The site on this HTH hxlR-type domain-containing protein from Ktedonobacterales posed a problem of fit: a binder had to cover a largely nonpolar helical surface, rich in leucine and methionine, while accommodating the charged side chains scattered through it. All structures and binding effects here were computed, so they are plausible estimates rather than measurements.

Target sequence: MLELIADKWTALIFALLERQPTRFNELQRAIDGISHKVLTQTLRNLEQRGIVQRKITPTNPPAVEYSLSPLGITLIPLMAMLRQWAEEHMEEVEQARLVYGEKEEKIYG

Starting binder sequence: SNRERGKRAQREAIAAIEEVIEETEELIEEAKAAGDKKSEKWLKKLLKNWKKLLKFVENQPAGTFSEGSRDAIMRALDKIKFVLGATAAALRQ

Here is the predicted structure of the unmutated complex.
Amino acid sequence: MLELIADKWTALIFALLERQPTRFNELQRAIDGISHKVLTQTLRNLEQRGIVQRKITPTNPPAVEYSLSPLGITLIPLMAMLRQWAEEHMEEVEQARLVYGEKEEKIYG
Amino acid sequence: SNRERGKRAQREAIAAIEEVIEETEELIEEAKAAGDKKSEKWLKKLLKNWKKLLKFVENQPAGTFSEGSRDAIMRALDKIKFVLGATAAALRQ
């Protein structure tokens, strides 16, 4: 259930980006165990969904940073509340799954 | 064409959020009637965040709202509707 709400990589990325815009290499170093390939794909998916955006800072040389979009900032508290609910109600969720097993569908696309 | 797709995506997101707001308001009344203060408090906080999301989507300039943003909202709403359904079932026990 918790993994269906948000995977662990996405949750860690959100926690880091909530604090400040962050470069790719900084994200990778801060997220122990994430591969370059997995981080690249995760950020690409979030960017395509409009949750994360890339910003080019006018430094010399120019720097590329990732940040939460306005939509991302709005959705993250909602996803956190769902995660909290699932953690507090895990037994009830598991009982519902056992009783209605075939009715629970994967909704994530 | 992109402007028309954006307007449609915006309207669809608004309608979906409004539906979940109504469902959340109904569950708040059920939690009150059941004396379940923990659920009532959690649902009221959820409602507050729904209203913030609705306001954000309503304030997007016409035609600038993407289908990707609508899809992200719809995915979040689907997860929340599952949670609301489980909450309703628990309150009726």

The starting binder, the first running best, met the target with its second and third helices.

## Candidate 1: position 72

Ala72Phe, in helix 3, was predicted to boost binding. The alanine had reached only target Ile51, whereas the ring also touched target Phe14, Leu46, Arg49 and Leu75, probably filling a mostly nonpolar hollow. Binder Ser69 gained hydrogen bonds to the backbone of target Arg49, and binder Asn49 picked up target Pro77, although binder Val83 left target Leu82. The swap was carried forward.

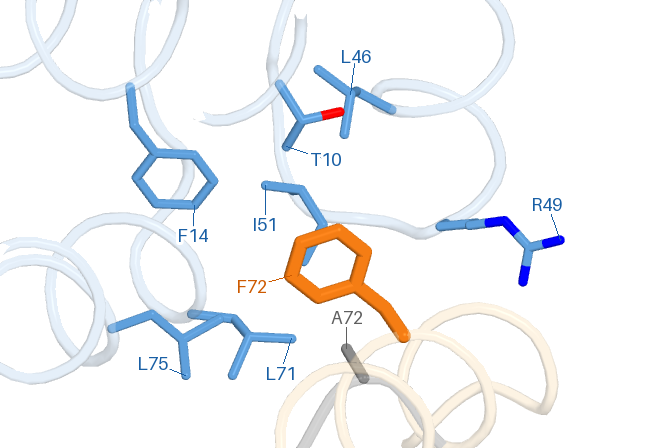
Ala72Phe is shown with the old side chain in gray, the new one in orange, and target residues including Phe14, Leu46 and Ile51 in blue. These views use one predicted model apiece and draw its polar contacts as dashes; the description keeps to bonds found in a majority of the models.

## Candidate 2: position 42

With Trp42Gln, in helix 2, computed binding went down. The indole had lain against target Met81 and Trp85. Glutamine kept Trp85 and hydrogen-bonded to target Glu88, but it lost Met81 and the binder shifted. The new bond apparently could not repay the lost nonpolar packing, and tryptophan stayed.

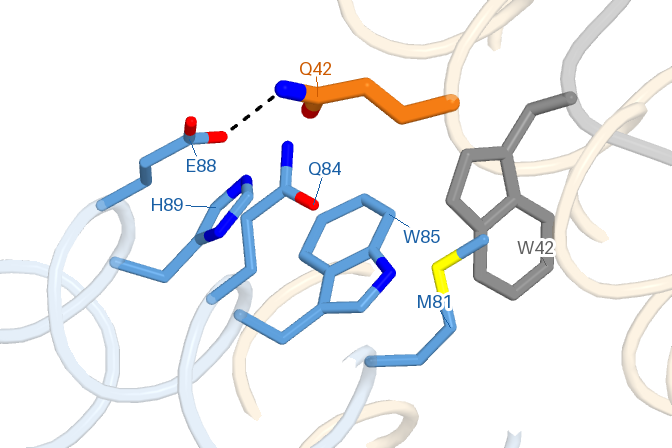
Trp42Gln is shown beside target Met81, Trp85 and Glu88.

## Candidate 3: position 56

Phe56Ile, in helix 2, was predicted to be damaging and was dropped. The ring had rested on target Pro70 and Leu71; the branched isoleucine kept Pro70 but traded Leu71 for Thr74. Binder Leu53 also lost target Thr74, and binder Ser69 lost its backbone-to-backbone bond with target Arg49.

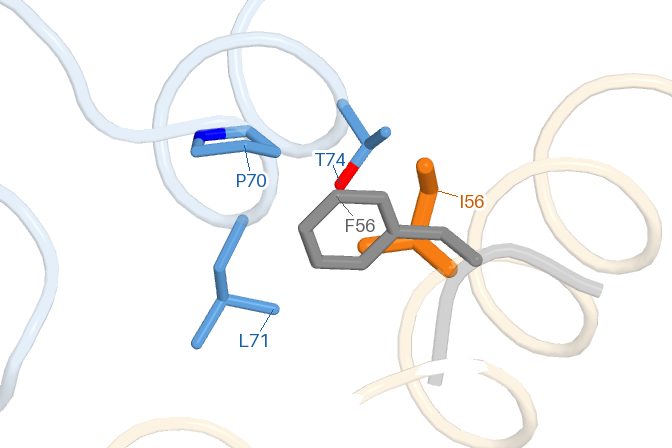
Phe56Ile appears with target Pro70, Leu71 and Thr74.

## Candidate 4: positions 46, 49 and 69

Predicted affinity decreased sharply with Leu46Val + Asn49Phe + Ser69Ala. In the running best, binder Leu46 touched target Met81, binder Asn49 touched target Pro77 and Leu78, and binder Ser69 bonded to the backbone of target Arg49. The candidate could not be placed reliably and was discarded, with no single swap identifiable as the cause.

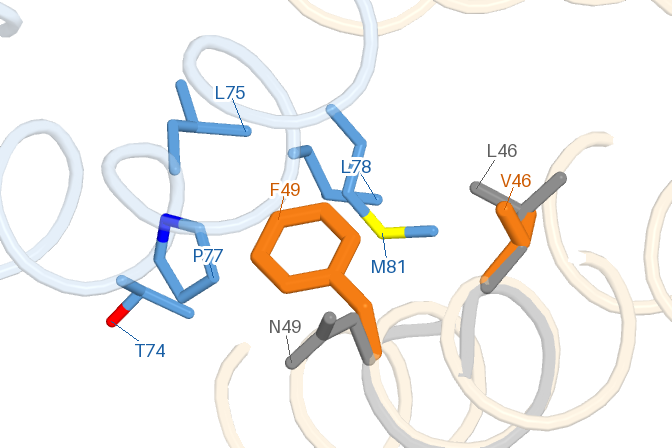
Asn49Phe and Leu46Val are overlaid on the earlier pose, near target Pro77, Leu78 and Met81.

## Candidate 5: position 79

Lys79Leu, in helix 3, was predicted to be tolerated, without any gain. Lysine had touched target Leu4 and Ile5, and leucine kept only Ile5. This suggested that the lysine's hydrocarbon stem mattered more than its charge. The running best stood.

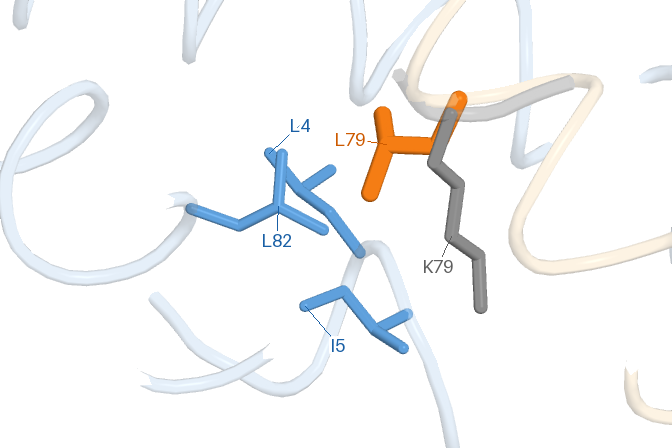
Lys79Leu is shown near target Leu4, Ile5 and Leu82, with the old binder overlaid on the new pose.

## Candidate 6: position 86

Ala86Leu, late in helix 3, left computed binding about level and was not adopted. Both side chains leaned on target Trp85, so the extra hydrocarbon found no new partner.

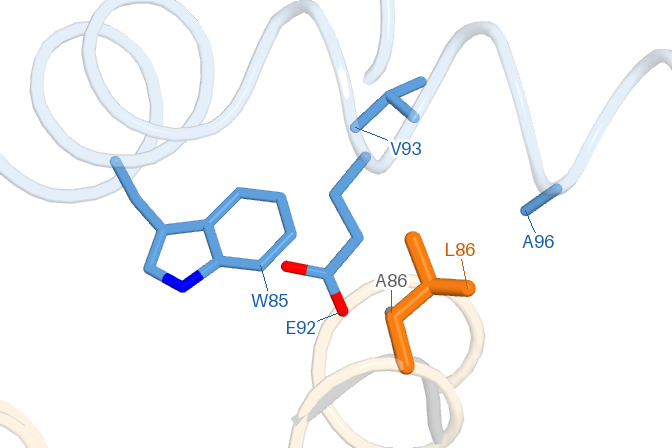
Ala86Leu is shown near target Trp85 and Glu92, with the old binder overlaid on the new pose.

## Candidate 7: position 72

Phe72Gln was predicted to diminish binding. Glutamine kept target Arg49 and Ile51 and added Leu71, but gave up target Phe14, Leu46 and Leu75, while binder Ser69 lost its hydrogen bonds to target Arg49. Taken with the alanine result, this implied a need for both bulk and nonpolar character. Phenylalanine was retained.

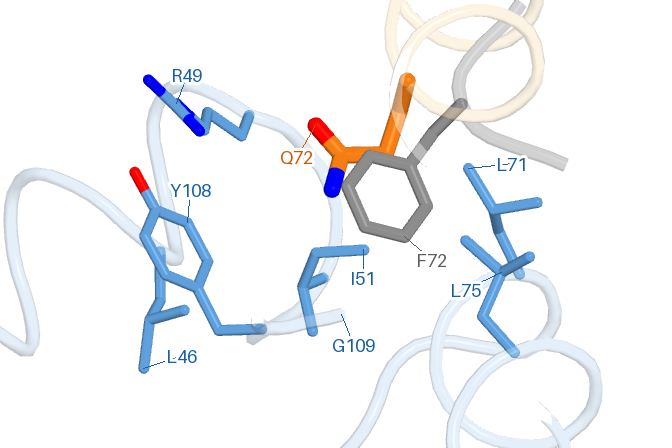
Phe72Gln appears among target Leu46, Arg49, Ile51, Leu71 and Leu75.

## Candidate 8: positions 46, 75 and 83

Computed binding went far down with Leu46His + Arg75Lys + Val83Arg, and the set was rejected. Binder Leu46 and Val83 had covered target Met81 and Trp85 respectively, and binder Arg75 had sat near target Arg49. No dependable complex emerged. Polar groups at two nonpolar contacts were a plausible cause, though the swaps were not tested separately.

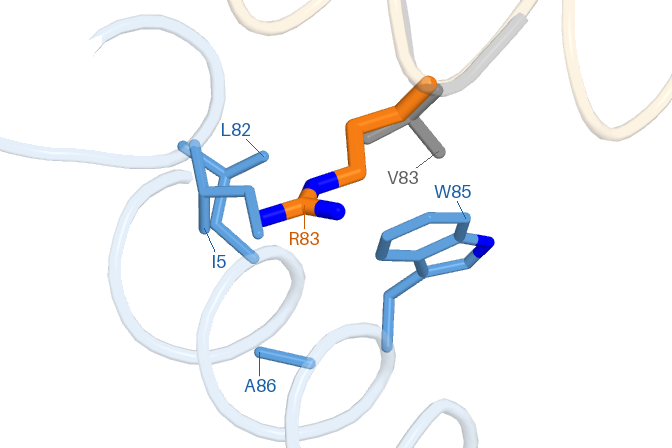
Val83Arg is overlaid on the earlier pose, beside target Ile5, Leu82 and Trp85.

## Candidate 9: position 56

Predicted affinity hardly changed with Phe56Ala, so the running best stood. Alanine lost target Pro70, kept Leu71 and reached Thr74, which suggested that the ring was dispensable. Binder Ser69 lost the same backbone bond as it had with Phe56Ile, so that loss alone could not explain why isoleucine fared worse.

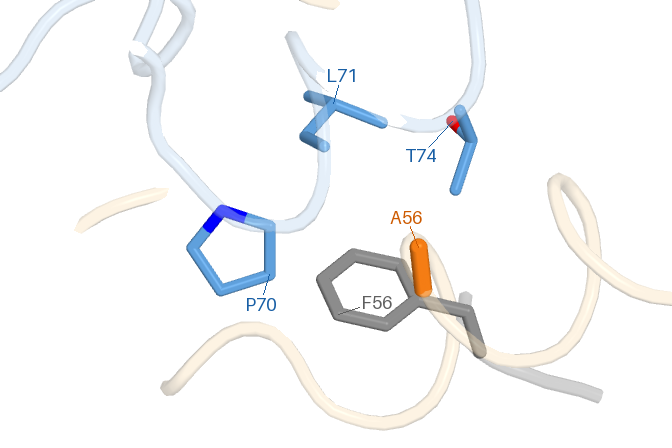
Phe56Ala is shown against target Pro70, Leu71 and Thr74.

## Candidate 10: position 80

Ile80Arg, in helix 3, was predicted to be severely damaging and was discarded. Isoleucine had nestled against target Leu82, and with arginine the binder had no well-defined placement. The likely cost was forcing a long, charged side chain into a nonpolar part of the interface.

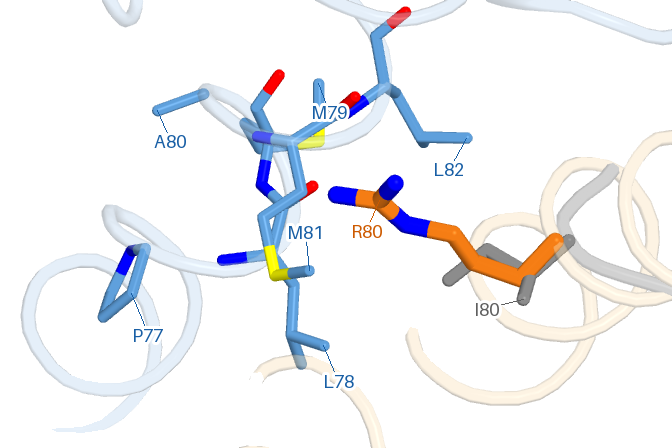
Ile80Arg is overlaid on the earlier pose, near target Leu78, Met79 and Leu82.

## Candidate 11: positions 42, 46 and 49

Trp42Val + Leu46Phe + Asn49Trp was predicted to diminish binding greatly and went no further. The original helix 2 residues had together covered target Pro77, Leu78, Met81 and Trp85; their replacements gave no trustworthy arrangement. Moving the bulk along the helix may have spoiled the fit, despite a more nonpolar surface.

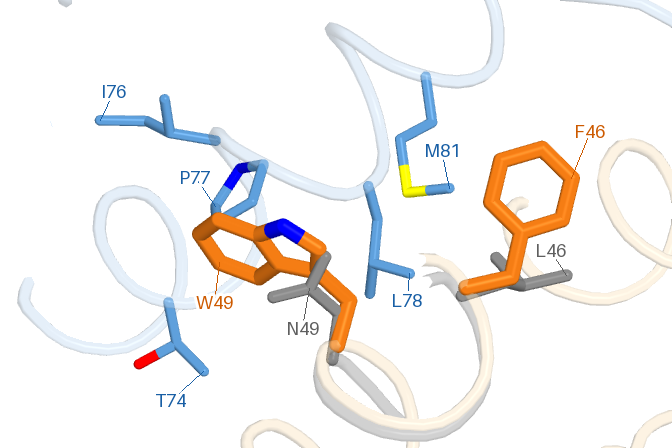
Asn49Trp and Leu46Phe are overlaid on the earlier pose, facing target Pro77, Leu78 and Met81.

## Candidate 12: positions 38, 73 and 79

Lys38Asn + Ile73Thr + Lys79Trp sent computed binding steeply down and was rejected. Binder Lys38 had grazed target Glu88, binder Ile73 had met target Leu71, and binder Lys79 had lain on target Leu4 and Ile5. A polar threonine or a crowded indole might have been responsible, but the modelled complex was too uncertain to tell.

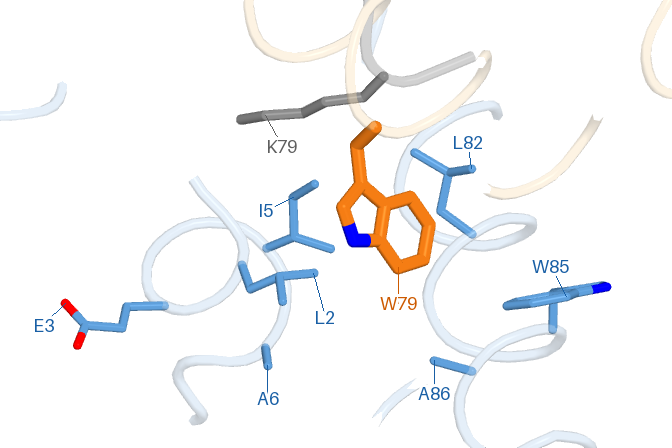
Lys79Trp is shown with target Ile5, Leu82 and Trp85.

## Candidate 13: position 76

Predicted affinity increased with Ala76Val, in helix 3. Alanine had made no consistent contact, whereas valine just brushed target Met79 and Leu82. Its added methyl groups may have closed a small nonpolar gap, though such light contacts were only a partial explanation. This became the running best.

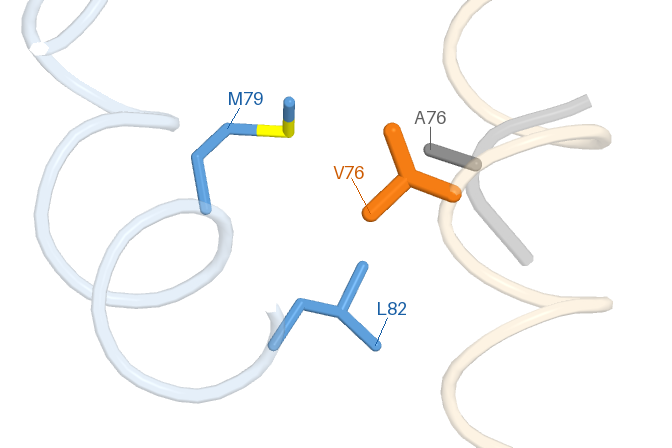
Ala76Val appears beside target Met79 and Leu82.

## Candidate 14: position 56

Phe56Leu was predicted to be damaging and was not kept. Like the ring, leucine touched target Pro70, Leu71 and Thr74, so local contacts did not explain the result. The cost may have been indirect, since binder Phe72 lost target Thr10 and Leu46, and binder Asn49 lost target Pro77.

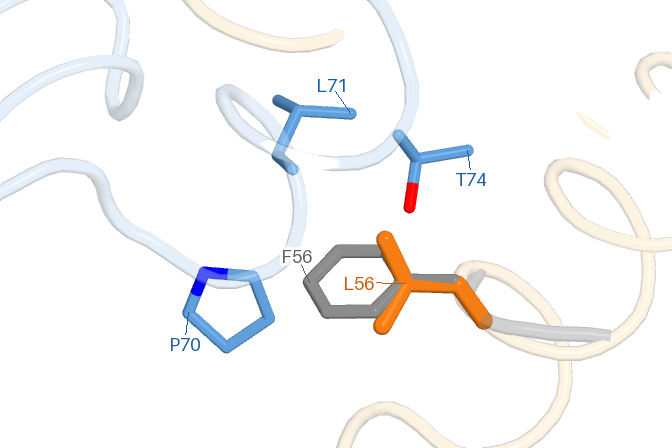
Phe56Leu is shown near target Pro70, Leu71 and Thr74, with the old binder overlaid on the new pose.

## Candidate 15: positions 50, 75 and 86

Trp50Leu + Arg75Glu + Ala86His was predicted to be advantageous, and all three swaps were carried forward. In helix 2, leucine preserved the tryptophan's contact with target Leu78. In helix 3, glutamate turned a like-charge approach to target Arg49 into a salt bridge, while histidine kept target Trp85 and added a hydrogen bond to target Glu92. Better polar pairing was a reasonable explanation, but no swap could be credited alone.

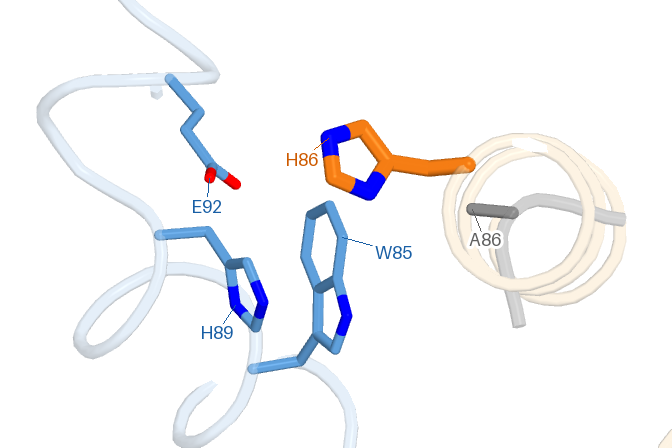
Ala86His is shown with target Trp85, His89 and Glu92.

## Candidate 16: position 82

Computed binding stayed about the same with Phe82Ile, in helix 3, and phenylalanine remained. The ring had touched target Leu4 and Trp85, whereas isoleucine met target Met1. Binder His86 also lost its hydrogen bond to target Glu92, hinting that this bond was not essential.

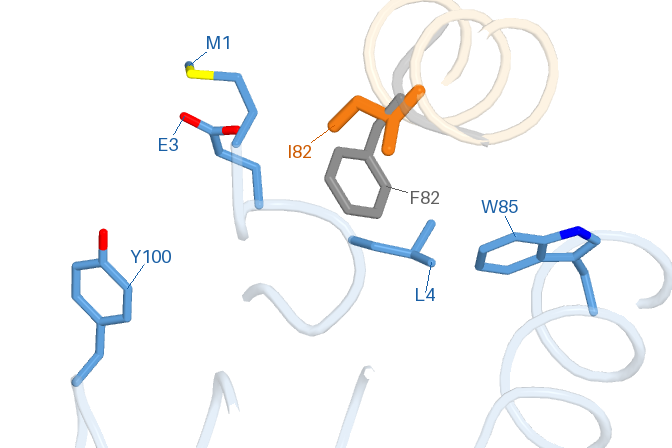
Phe82Ile appears near target Met1, Leu4 and Trp85.

## Candidate 17: position 53

Leu53Ile, in helix 2, was predicted to be tolerated but did not displace the running best. Both isomers touched target Thr74, Leu75 and Leu78, and binder Ile80 gained target Leu78. This patch seemed indifferent to where the side chain branched.

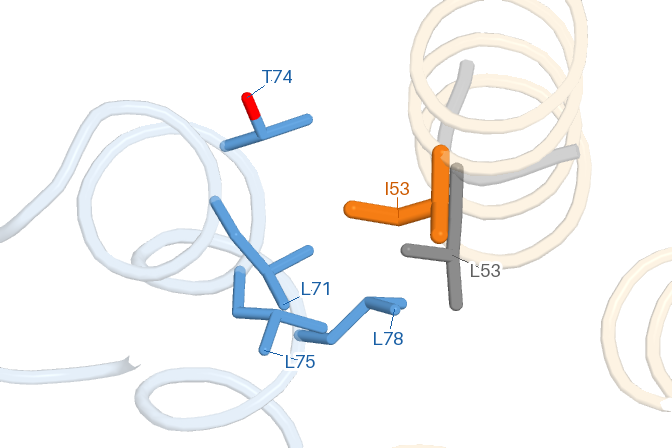
Leu53Ile is shown against target Thr74, Leu75 and Leu78.

## What the predictions favored

The overall best was candidate 15, which carried Trp50Leu + Ala72Phe + Arg75Glu + Ala76Val + Ala86His. Its predicted binding was far better than that of the start, and its interface was modelled with confidence.

Final binder sequence: SNRERGKRAQREAIAAIEEVIEETEELIEEAKAAGDKKSEKWLKKLLKNLKKLLKFVENQPAGTFSEGSRDFIMEVLDKIKFVLGHTAAALRQ

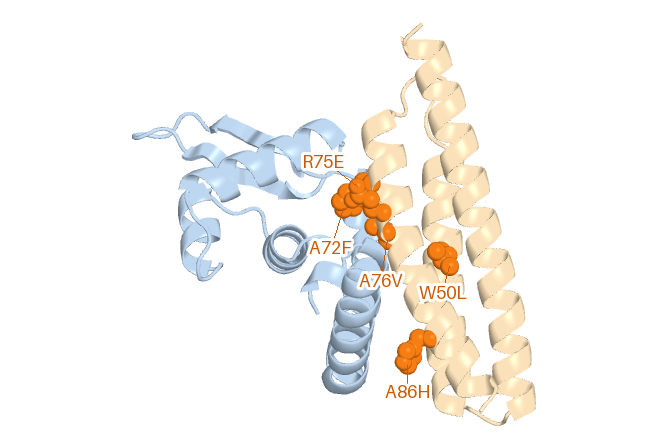
The whole final complex shows the target in pale blue and the binder in pale orange, with side chains that differ from the start as orange spheres.

The predictions favored a nonpolar core on binder helix 3: phenylalanine at 72 among target Phe14, Leu46, Ile51 and Leu75, valine at 76 by target Met79, and isoleucine at 80 on target Leu82. On helix 2 they favored tryptophan at 42 over target Met81 and Trp85, and accepted leucine or isoleucine at 53. Polar partners for target Arg49 and Glu92, namely binder Glu75 and His86, were favored as a set with binder Leu50.

Binder positions 79, 82 and 86 each accepted an aliphatic replacement, while 56 followed no simple size rule, preferring phenylalanine or alanine to leucine or isoleucine. The predictions argued against glutamine at 42 or 72, and most strongly against arginine at 80 and the combined swaps that disturbed the packing around binder Leu46, Asn49, Ile73 and Val83.